# Designing a nanobody against an actinomycete HIT domain-containing protein

The surface that the binder covers on this HIT domain-containing protein from Actinomycetes consists of a loop leaving a helix, the strand that follows it, and one face of a second helix. The binder is a nanobody, a single antibody domain with three variable loops (CDR1, CDR2 and CDR3) on a conserved framework.

Target sequence: MSAACTFCRIVAGDAPAQVMARWQDAIAIVPLSPVTEGHVLVIPTVHVVDATEDPRVAGVVMQCAAEYAASVGGALNLITSKGREATQTVFHLHIHVVPRAAADGLPLPWTPQQEQRTA

Starting binder sequence: QVQLVESGGGLVQAGGSLRLSCAASGFTIRGQSAYWYRQAPGKEREWVAAIIGPGDRIRYADSVKGRFTISRDNAKNTVYLQMNSLKPEDTAVYYCNVLKRVSRGISLAYWGQGTQVTVSA

Predicted structure:
């Protein structure tokens, strides 16, 4: 556990978070700036920087994220990012569960290309 | 039918005390993590206190340390928040959140309806 990592502190109960679910190996919390109602981060209790540091941990946390997503239902994206160019700002693996609705205005990487092709 | 019902809110003068209760039905709270949050009008919901299970580690927000005490009574299936030395800035709707085990390996958050606490100057 890294004392400097905010997510490690949240996992340990040493920093505040709005907790939405818990597993033995993961926790689901509300992010500080949610992009939509129901947006959560699923975070492994083990500190790894991103999905590529230890694929076994990535697999476990994705399973937890899928279980959470199934429990809430509806359309959604499961997104994890590696590196600053992919917008990662906290270097502790986390999976965004982002609920989606028609015309919600949330773009994906391919949204501009799809809009260009239909224009 | 899972329910959490908060009670014990009300109007109190600054310096006073209130004890909030969060009674659970439809599941046992023993060993479960429990949280108190509060939300003042026009503000984001903020965390106040936690009992984090198993092991029942207790944590408080800096703004309430030394004044508030969270506890759990397993026999009454109830979580409490004892609030002493109340200040006007403690005015908010207080919400109880308890994690309920819903299958092997996952606990999901359940919320009460909230109870209003108003602290007059």
């Amino acid at each position: 556990m890294s004392a400097a990592c905010t997510f490690c502190r949240i996992v340990a109960g040493d920093a505040p978070a709005q907790v939405m679910a818990r597993w033995q190996d993961a926790i689901a919390i509300v992010p500080l700036s949610p992009v939509t109602e129901g947006h959560v981060l699923v975070i492994p209790t083990v500190h790894v920087v991103d999905a590529t540091e230890d694929p076994r941990v990535a697999g476990v946390v994705m399973q937890c994220a899928a279980e959470y997503a199934a429990s809430v239902g509806g359309a959604l994206n499961l997104i994890t990012s590696k590196g600053r160019e992919a917008t990662q700002t906290v270097f502790h693996l986390h999976i965004h569960v982002v609920p989606r609705a028609a015309a919600d205005g949330l773009p994906l990487p391919w949204t501009p290309q799809q809009e260009q092709r239909t224009a | 039918q899972v329910q959490l019902v908060e009670s014990g809110g009300g109007l109190v003068q600054a310096g006073g005390s209130l004890r909030l209760s969060c009674a659970a039905s439809g599941f046992t709270i023993r060993g479960q993590s429990a949280y108190w949050y509060r939300q003042a009008p026009g503000k984001e919901r903020e965390w106040v206190a936690a009992i984090i299970g198993p092991g029942d580690r207790i944590r408080y927000a800096d703004s309430v340390k030394g004044r508030f005490t969270i506890s759990r009574d397993n026999a009454k299936n109830t979580v409490y928040l004892q609030m002493n030395s109340l200040k006007p800035e403690d005015t908010a709707v207080y919400y109880c959140n308890v994690l309920k085990r819903v299958s092997r390996g996952i606990s999901l958050a359940y919320w009460g309806q909230g109870t209003q606490v108003t602290v007059s100057a």

All structures and effects described here are computed predictions, unverified by measurement. Residues are numbered sequentially along each chain, without an antibody numbering scheme.

In the starting complex, the binder's CDR2 meets target residues Ala12 to Asp14, and its framework lies against Pro16 to Val19. CDR3 pairs with the target strand from Met20 to Trp23 and reaches the helix at Tyr68. Each variant is made from, and compared with, the best design so far, called the incumbent.

1. With Leu108→Ile in CDR3, the predicted hold of the binder on the target loosens. Leu108 rests against the ring of target Tyr68, whereas the variant cannot be placed reliably enough to assign contacts. Isoleucine has the same volume but branches nearer the backbone, so shape may matter here as well as hydrophobicity. The starting design remains the incumbent.

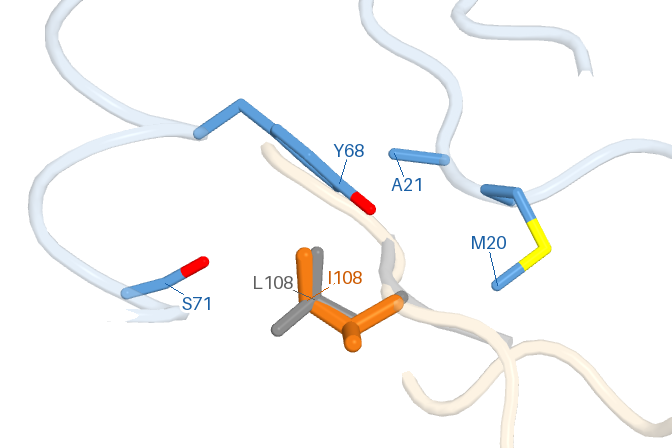
Leu108→Ile, with the old side chain in gray, the new one in orange, and target Met20, Ala21, Tyr68 and Ser71 in blue. Here and below, any dashes link polar atoms that lie close in one sampled model; the text counts only contacts that most of the models share.

2. Together, Ile52→Tyr and Arg57→Val in CDR2 are predicted to render the binder far less potent at binding the target. In the incumbent, Ile52 lies against target Gly13, and Arg57 donates a hydrogen bond to the backbone of target Ala12. The variant's position is uncertain. A valine side chain cannot make that bond, and tyrosine may crowd the loop, but the effects cannot be separated. Neither replacement is kept.

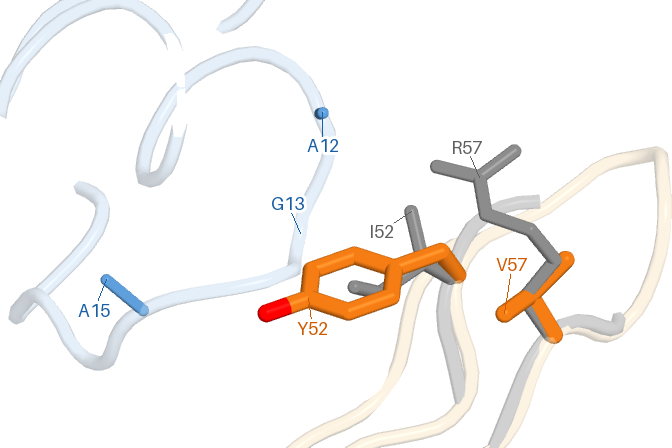
Ile52→Tyr and Arg57→Val, laid onto the earlier design's pose beside target Ala12, Gly13 and Ala15.

3. Bearing Ser107→Gln in CDR3, the binder is expected to bind the target less strongly. Both residues form the same backbone-to-backbone hydrogen bond with target Arg22, so the contacts do not explain the loss. Ser107 stays.

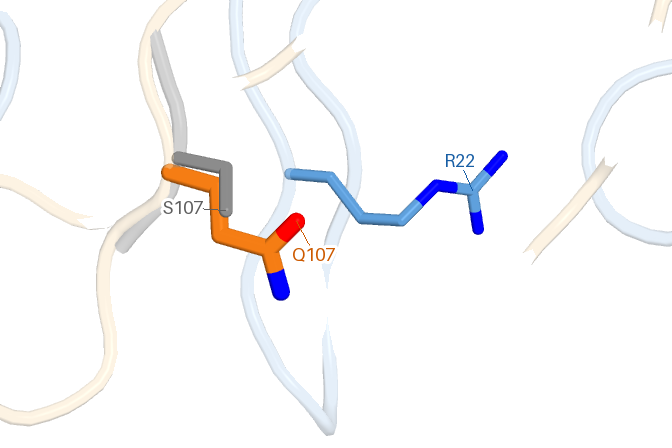
Ser107→Gln beside target Arg22.

4. The model estimates that Arg59→Gln in CDR2 diminishes binding. Arg59 lies against target Gly13, hydrogen-bonds to its backbone and forms a salt bridge with target Asp14. No dependable arrangement emerges for the variant. Glutamine can still donate hydrogen bonds but is shorter and neutral, which suggests that arginine's reach or charge matters. Arg59 is retained.

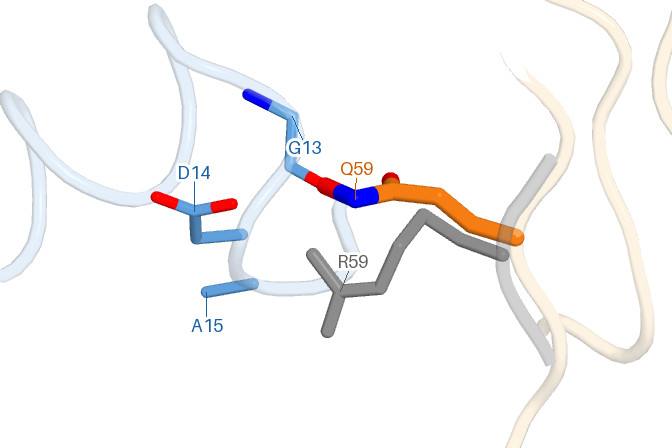
Arg59→Gln beside target Gly13, Asp14 and Ala15.

5. For Ile52→Leu in CDR2 with Gly105→Asn in CDR3, predicted binding is higher. Where Ile52 packs against target Gly13, Leu52 only grazes Ala12 and Gly13. Gly105 merely brushes target Arg22, Trp23 and Gln24, but Asn105 hydrogen-bonds to Glu67 on the target helix, and the binder's neighboring Ile106 gains contact with target Ala21. An amide is a good partner for a carboxylate, making the new bond a plausible contributor, although neither replacement is tested alone. Both pass into the new incumbent.

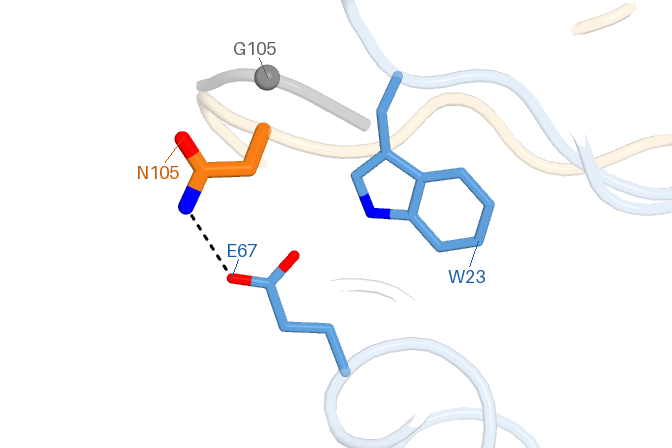
Gly105→Asn beside target Trp23 and Glu67.

6. With Leu99→Glu in CDR3, the binder's computed hold loosens greatly. Leu99 makes a hydrophobic contact with target Val19, and the variant's contacts cannot be assigned with confidence. A carboxylate pressed against valine would give up water without gaining a polar partner, a likely reason for the loss. Leu99 stays.

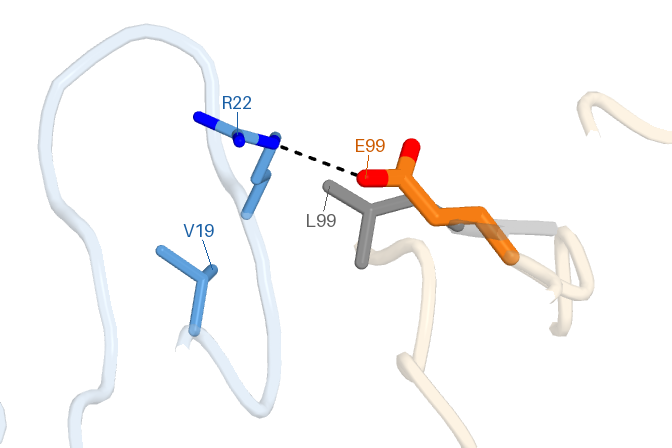
Leu99→Glu beside target Val19 and Arg22.

7. Arg57→Lys and Ser107→Thr together render the binder much less potent in predicted binding. The incumbent's Arg57 bonds to the backbone of target Ala12, and its Ser107 pairs with the backbone of target Arg22; the variant has no trustworthy placement. Both replacements are conservative, yet lysine has a shorter reach and threonine adds a branch beside the paired backbone. Either could be responsible, and both are discarded.

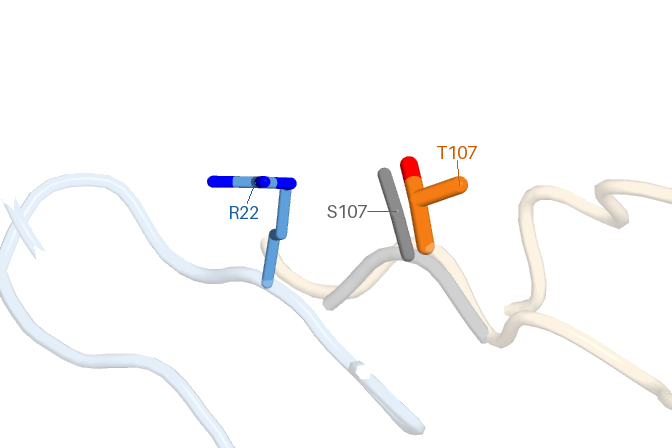
Ser107→Thr beside target Arg22.

8. Bearing Leu108→Ile, now alongside Leu52 and Asn105, the binder again binds less strongly in the model. This time the contacts can be read: Ile108 meets target Tyr68 as leucine does, and framework Arg45 gains contact with target Gln18. These contacts do not account for the decline, but the same result in two backgrounds suggests that leucine's shape fits better. Leu108 is retained.

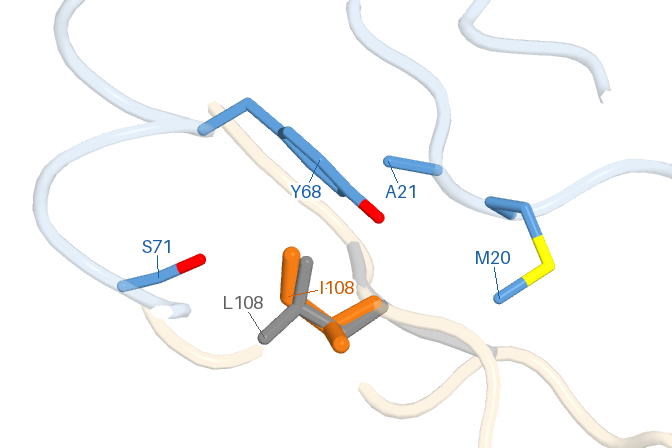
Leu108→Ile beside target Met20, Ala21, Tyr68 and Ser71.

9. The model estimates that Leu52→Tyr with Ser107→Ala sharply diminishes binding. Leu52 skims target Ala12 and Gly13, and Tyr52, despite its size, only skims Gly13. Ala107 preserves serine's backbone hydrogen bond to target Arg22. Such small differences in contact leave the large loss unexplained, and the incumbent stands.

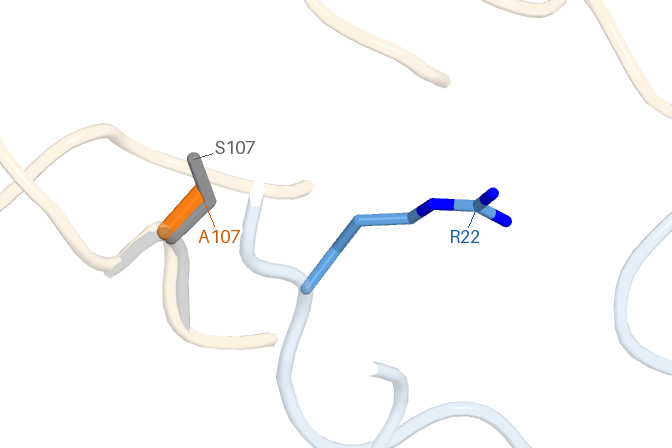
Ser107→Ala beside target Arg22.

10. For Leu108→Asn, computed binding is far lower. Leucine's partner is target Tyr68, while asparagine's surroundings remain unresolved. Asparagine branches at the same point as leucine but is polar. Taken with the isoleucine variants, this suggests that the site favors both leucine's outline and its nonpolar surface. Leu108 stays.

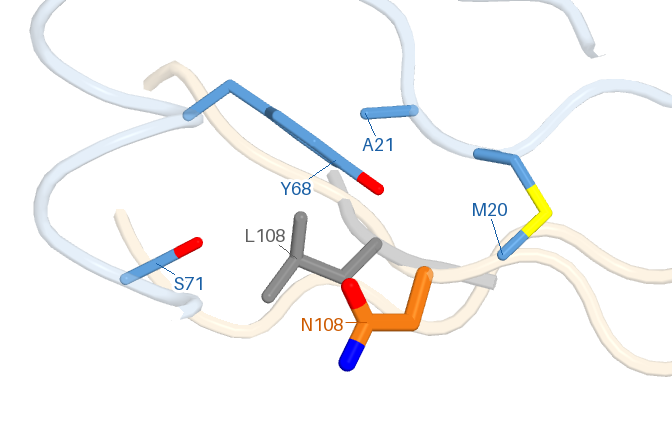
Leu108→Asn beside target Met20, Ala21, Tyr68 and Ser71.

11. With Asn105→Gly and Ser107→Gly, the predicted hold loosens greatly. The incumbent bonds to target Glu67 through Asn105 and to target Arg22 through the backbone of Ser107, but the variant cannot be positioned with confidence. The amide at 105 is gone, and the glycines may make CDR3 more flexible and so more costly to order on binding. Neither replacement is carried forward.

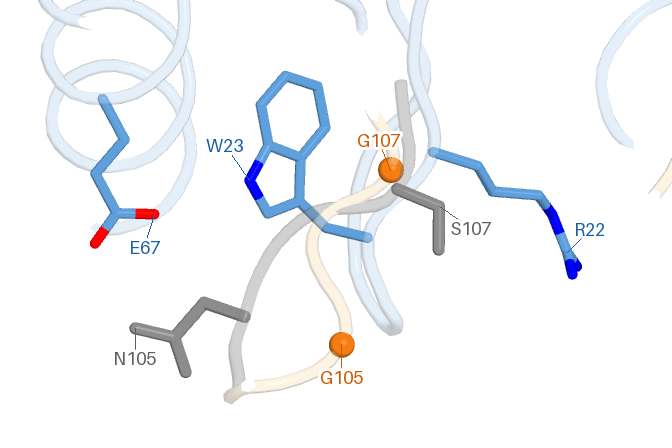
Asn105→Gly and Ser107→Gly beside target Arg22, Trp23 and Glu67.

12. Gln32→Arg and Ser33→Asp, both in CDR1, are predicted to render the binder more potent at binding the target. Neither original residue makes a consistent contact, nor does Arg32. Asp33, however, forms a salt bridge with target Arg22, engaging the charged side chain of a residue whose backbone CDR3 already holds. This is the likeliest source of the gain, although a contribution from Arg32 cannot be excluded. The variant, with both replacements, becomes the incumbent.

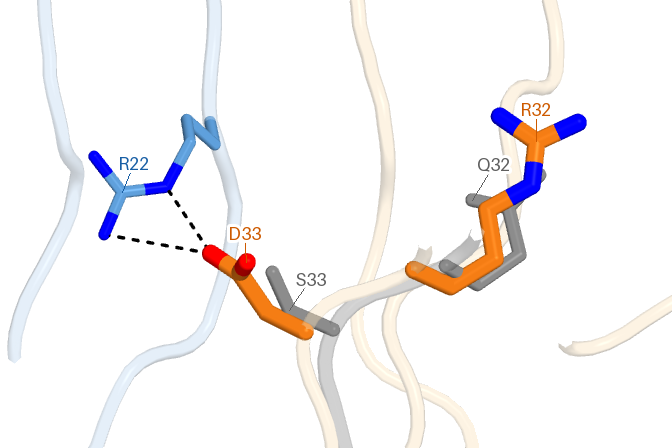
Gln32→Arg and Ser33→Asp with target Arg22.

13. Bearing Asp33→Trp and Arg57→Phe, the binder is expected to bind less strongly. Trp33 lies against target Arg22 in place of the salt bridge, while Phe57 loses arginine's hydrogen bond to target Ala12 and finds no lasting partner. The aromatic rings appear not to repay the lost polar interactions, though the share of each is unknown. Asp33 and Arg57 stay.

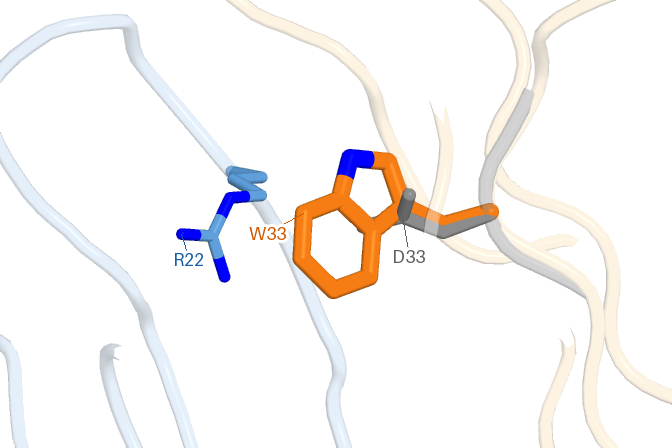
Asp33→Trp beside target Arg22.

14. The model estimates that Leu52→Ala with Ile106→Thr greatly diminishes binding. In this incumbent Leu52 makes only glancing contact with target Gly13, whereas Ile106 in CDR3 nestles against target Ala21, Trp23 and Tyr68. How the variant sits is unclear. A smaller, more polar residue at 106 would plausibly cover that hydrophobic patch poorly, but shortening residue 52 may also matter. Both replacements are dropped.

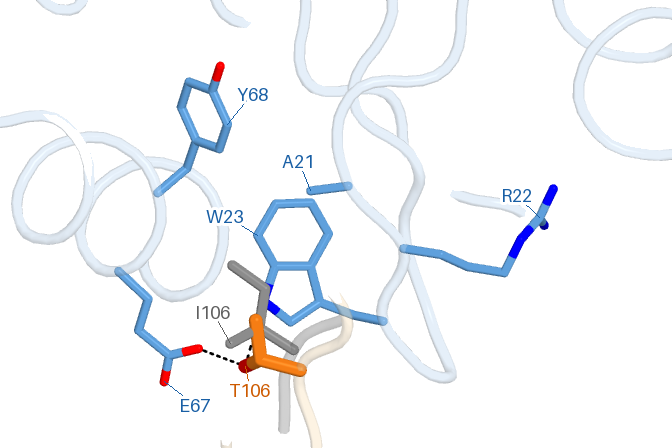
Ile106→Thr beside target Ala21, Arg22, Trp23, Glu67 and Tyr68.

15. For Ile106→Phe, predicted binding is higher. Phenylalanine keeps the contact with target Trp23 and exchanges those with Ala21 and Tyr68 for Glu67 and Ser71. Its larger, flat ring probably spans the space between the target's strand and helix more effectively. Because the replacement is made alone, the gain can be assigned to it, and Phe106 joins the incumbent.

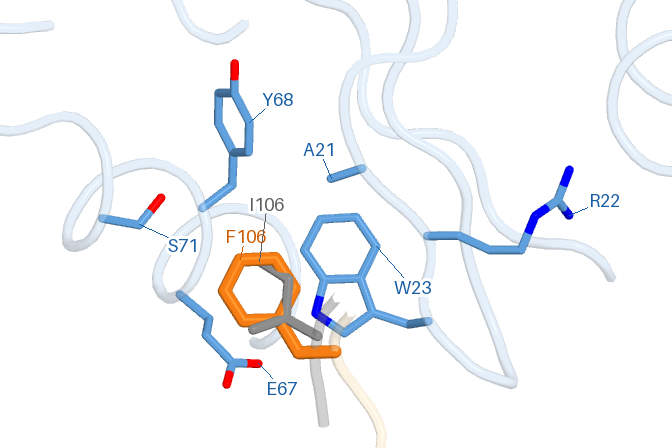
Ile106→Phe beside target Ala21, Arg22, Trp23, Glu67, Tyr68 and Ser71.

16. With Tyr35→Trp in CDR1 and Asn105→Thr in CDR3, the modelled hold loosens. Either ring at 35 rests on target Val19, and either residue at 105 only brushes target Arg22, Trp23 and Gln24, so the contacts offer no explanation. Notably, Asn105 in this incumbent no longer shows its earlier bond to target Glu67: a contact can fade as the design around it changes. Tyr35 and Asn105 are retained.

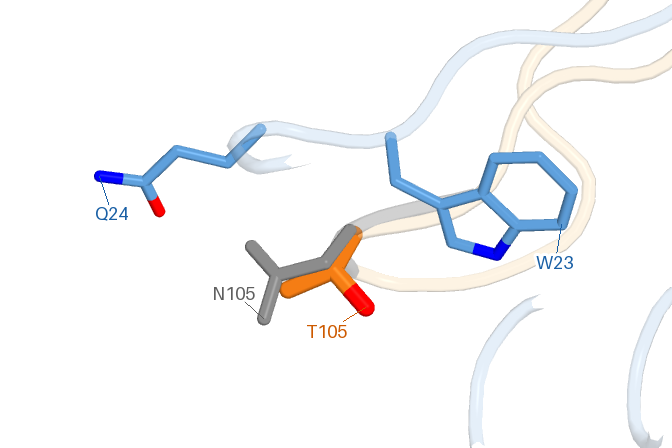
Asn105→Thr beside target Trp23 and Gln24.

17. Phe106→Tyr leaves the binder about equally potent in predicted binding. Tyrosine keeps the packing against target Trp23, Glu67 and Ser71 and adds a hydrogen bond to Ser71. The new bond may do little more than compensate for bonds to water that are given up on binding. With no clear gain, Phe106 stays.

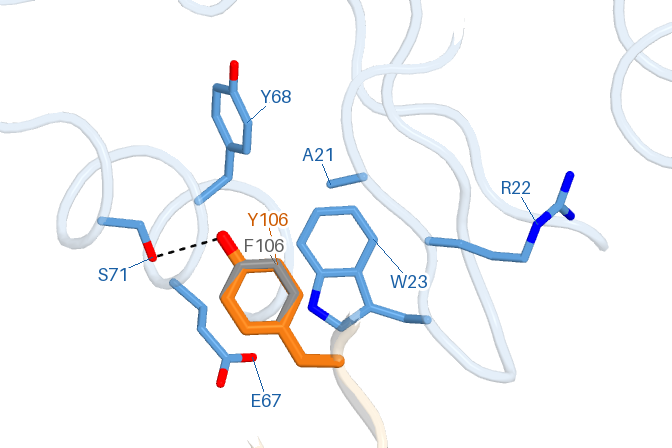
Phe106→Tyr beside target Ala21, Arg22, Trp23, Glu67, Tyr68 and Ser71.

The best design is variant 15, which carries Gln32→Arg, Ser33→Asp, Ile52→Leu, Gly105→Asn and Ile106→Phe. It is predicted to bind far better than the starting design, and its interface is modelled with moderate confidence.

Final binder sequence: QVQLVESGGGLVQAGGSLRLSCAASGFTIRGRDAYWYRQAPGKEREWVAAILGPGDRIRYADSVKGRFTISRDNAKNTVYLQMNSLKPEDTAVYYCNVLKRVSRNFSLAYWGQGTQVTVSA

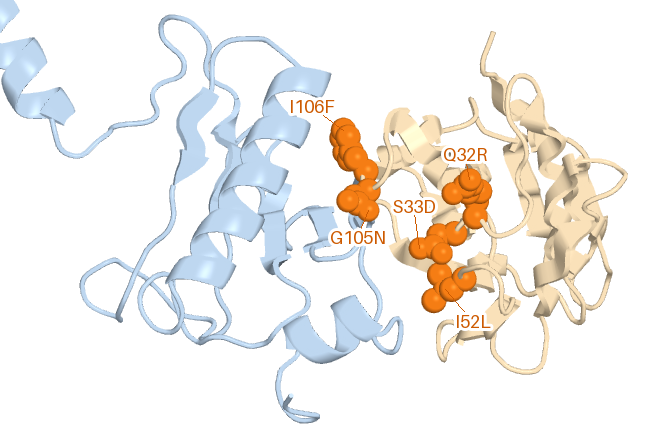
The whole final complex, with the target in pale blue, the binder in pale orange, and side chains that differ from the start as orange spheres.

The predictions favor a binder that grips this target's exposed backbone and surrounds it with nonpolar packing. Binder Ser107 and Ala109 pair with the main chain of target Arg22 and Met20. Binder Tyr37 bonds to the backbone of target Ala17 and Val19, and binder Asn97 to that of Val19. The binder's Tyr35, Trp47 and Trp111 lay aromatic rings along the stretch from target Pro16 to Met20. Of these positions only 35 and 107 are varied, so support for the others comes from the modelled structure alone.

Among side chains, the predictions favor leucine at 99 against target Val19, leucine at 108 against target Tyr68, and phenylalanine or tyrosine at 106 between target Trp23 and the helix. They also favor complementary charges, with Arg59 facing target Asp14 and, on the evidence of paired replacements, Asp33 facing target Arg22. Arg32, Leu52 and Asn105 accompany gains, but their separate worth is unknown.

The predictions disfavor a negative charge at 99, a polar or β-branched residue at 108, and loss of the arginine at 59. Every variant that replaces Ser107 or Arg57 also fares worse, although nearly all carry a second replacement, so both residues are best left in place. Similar chemistry is no assurance of similar predicted binding on this surface, and an added hydrogen bond is no assurance of a gain.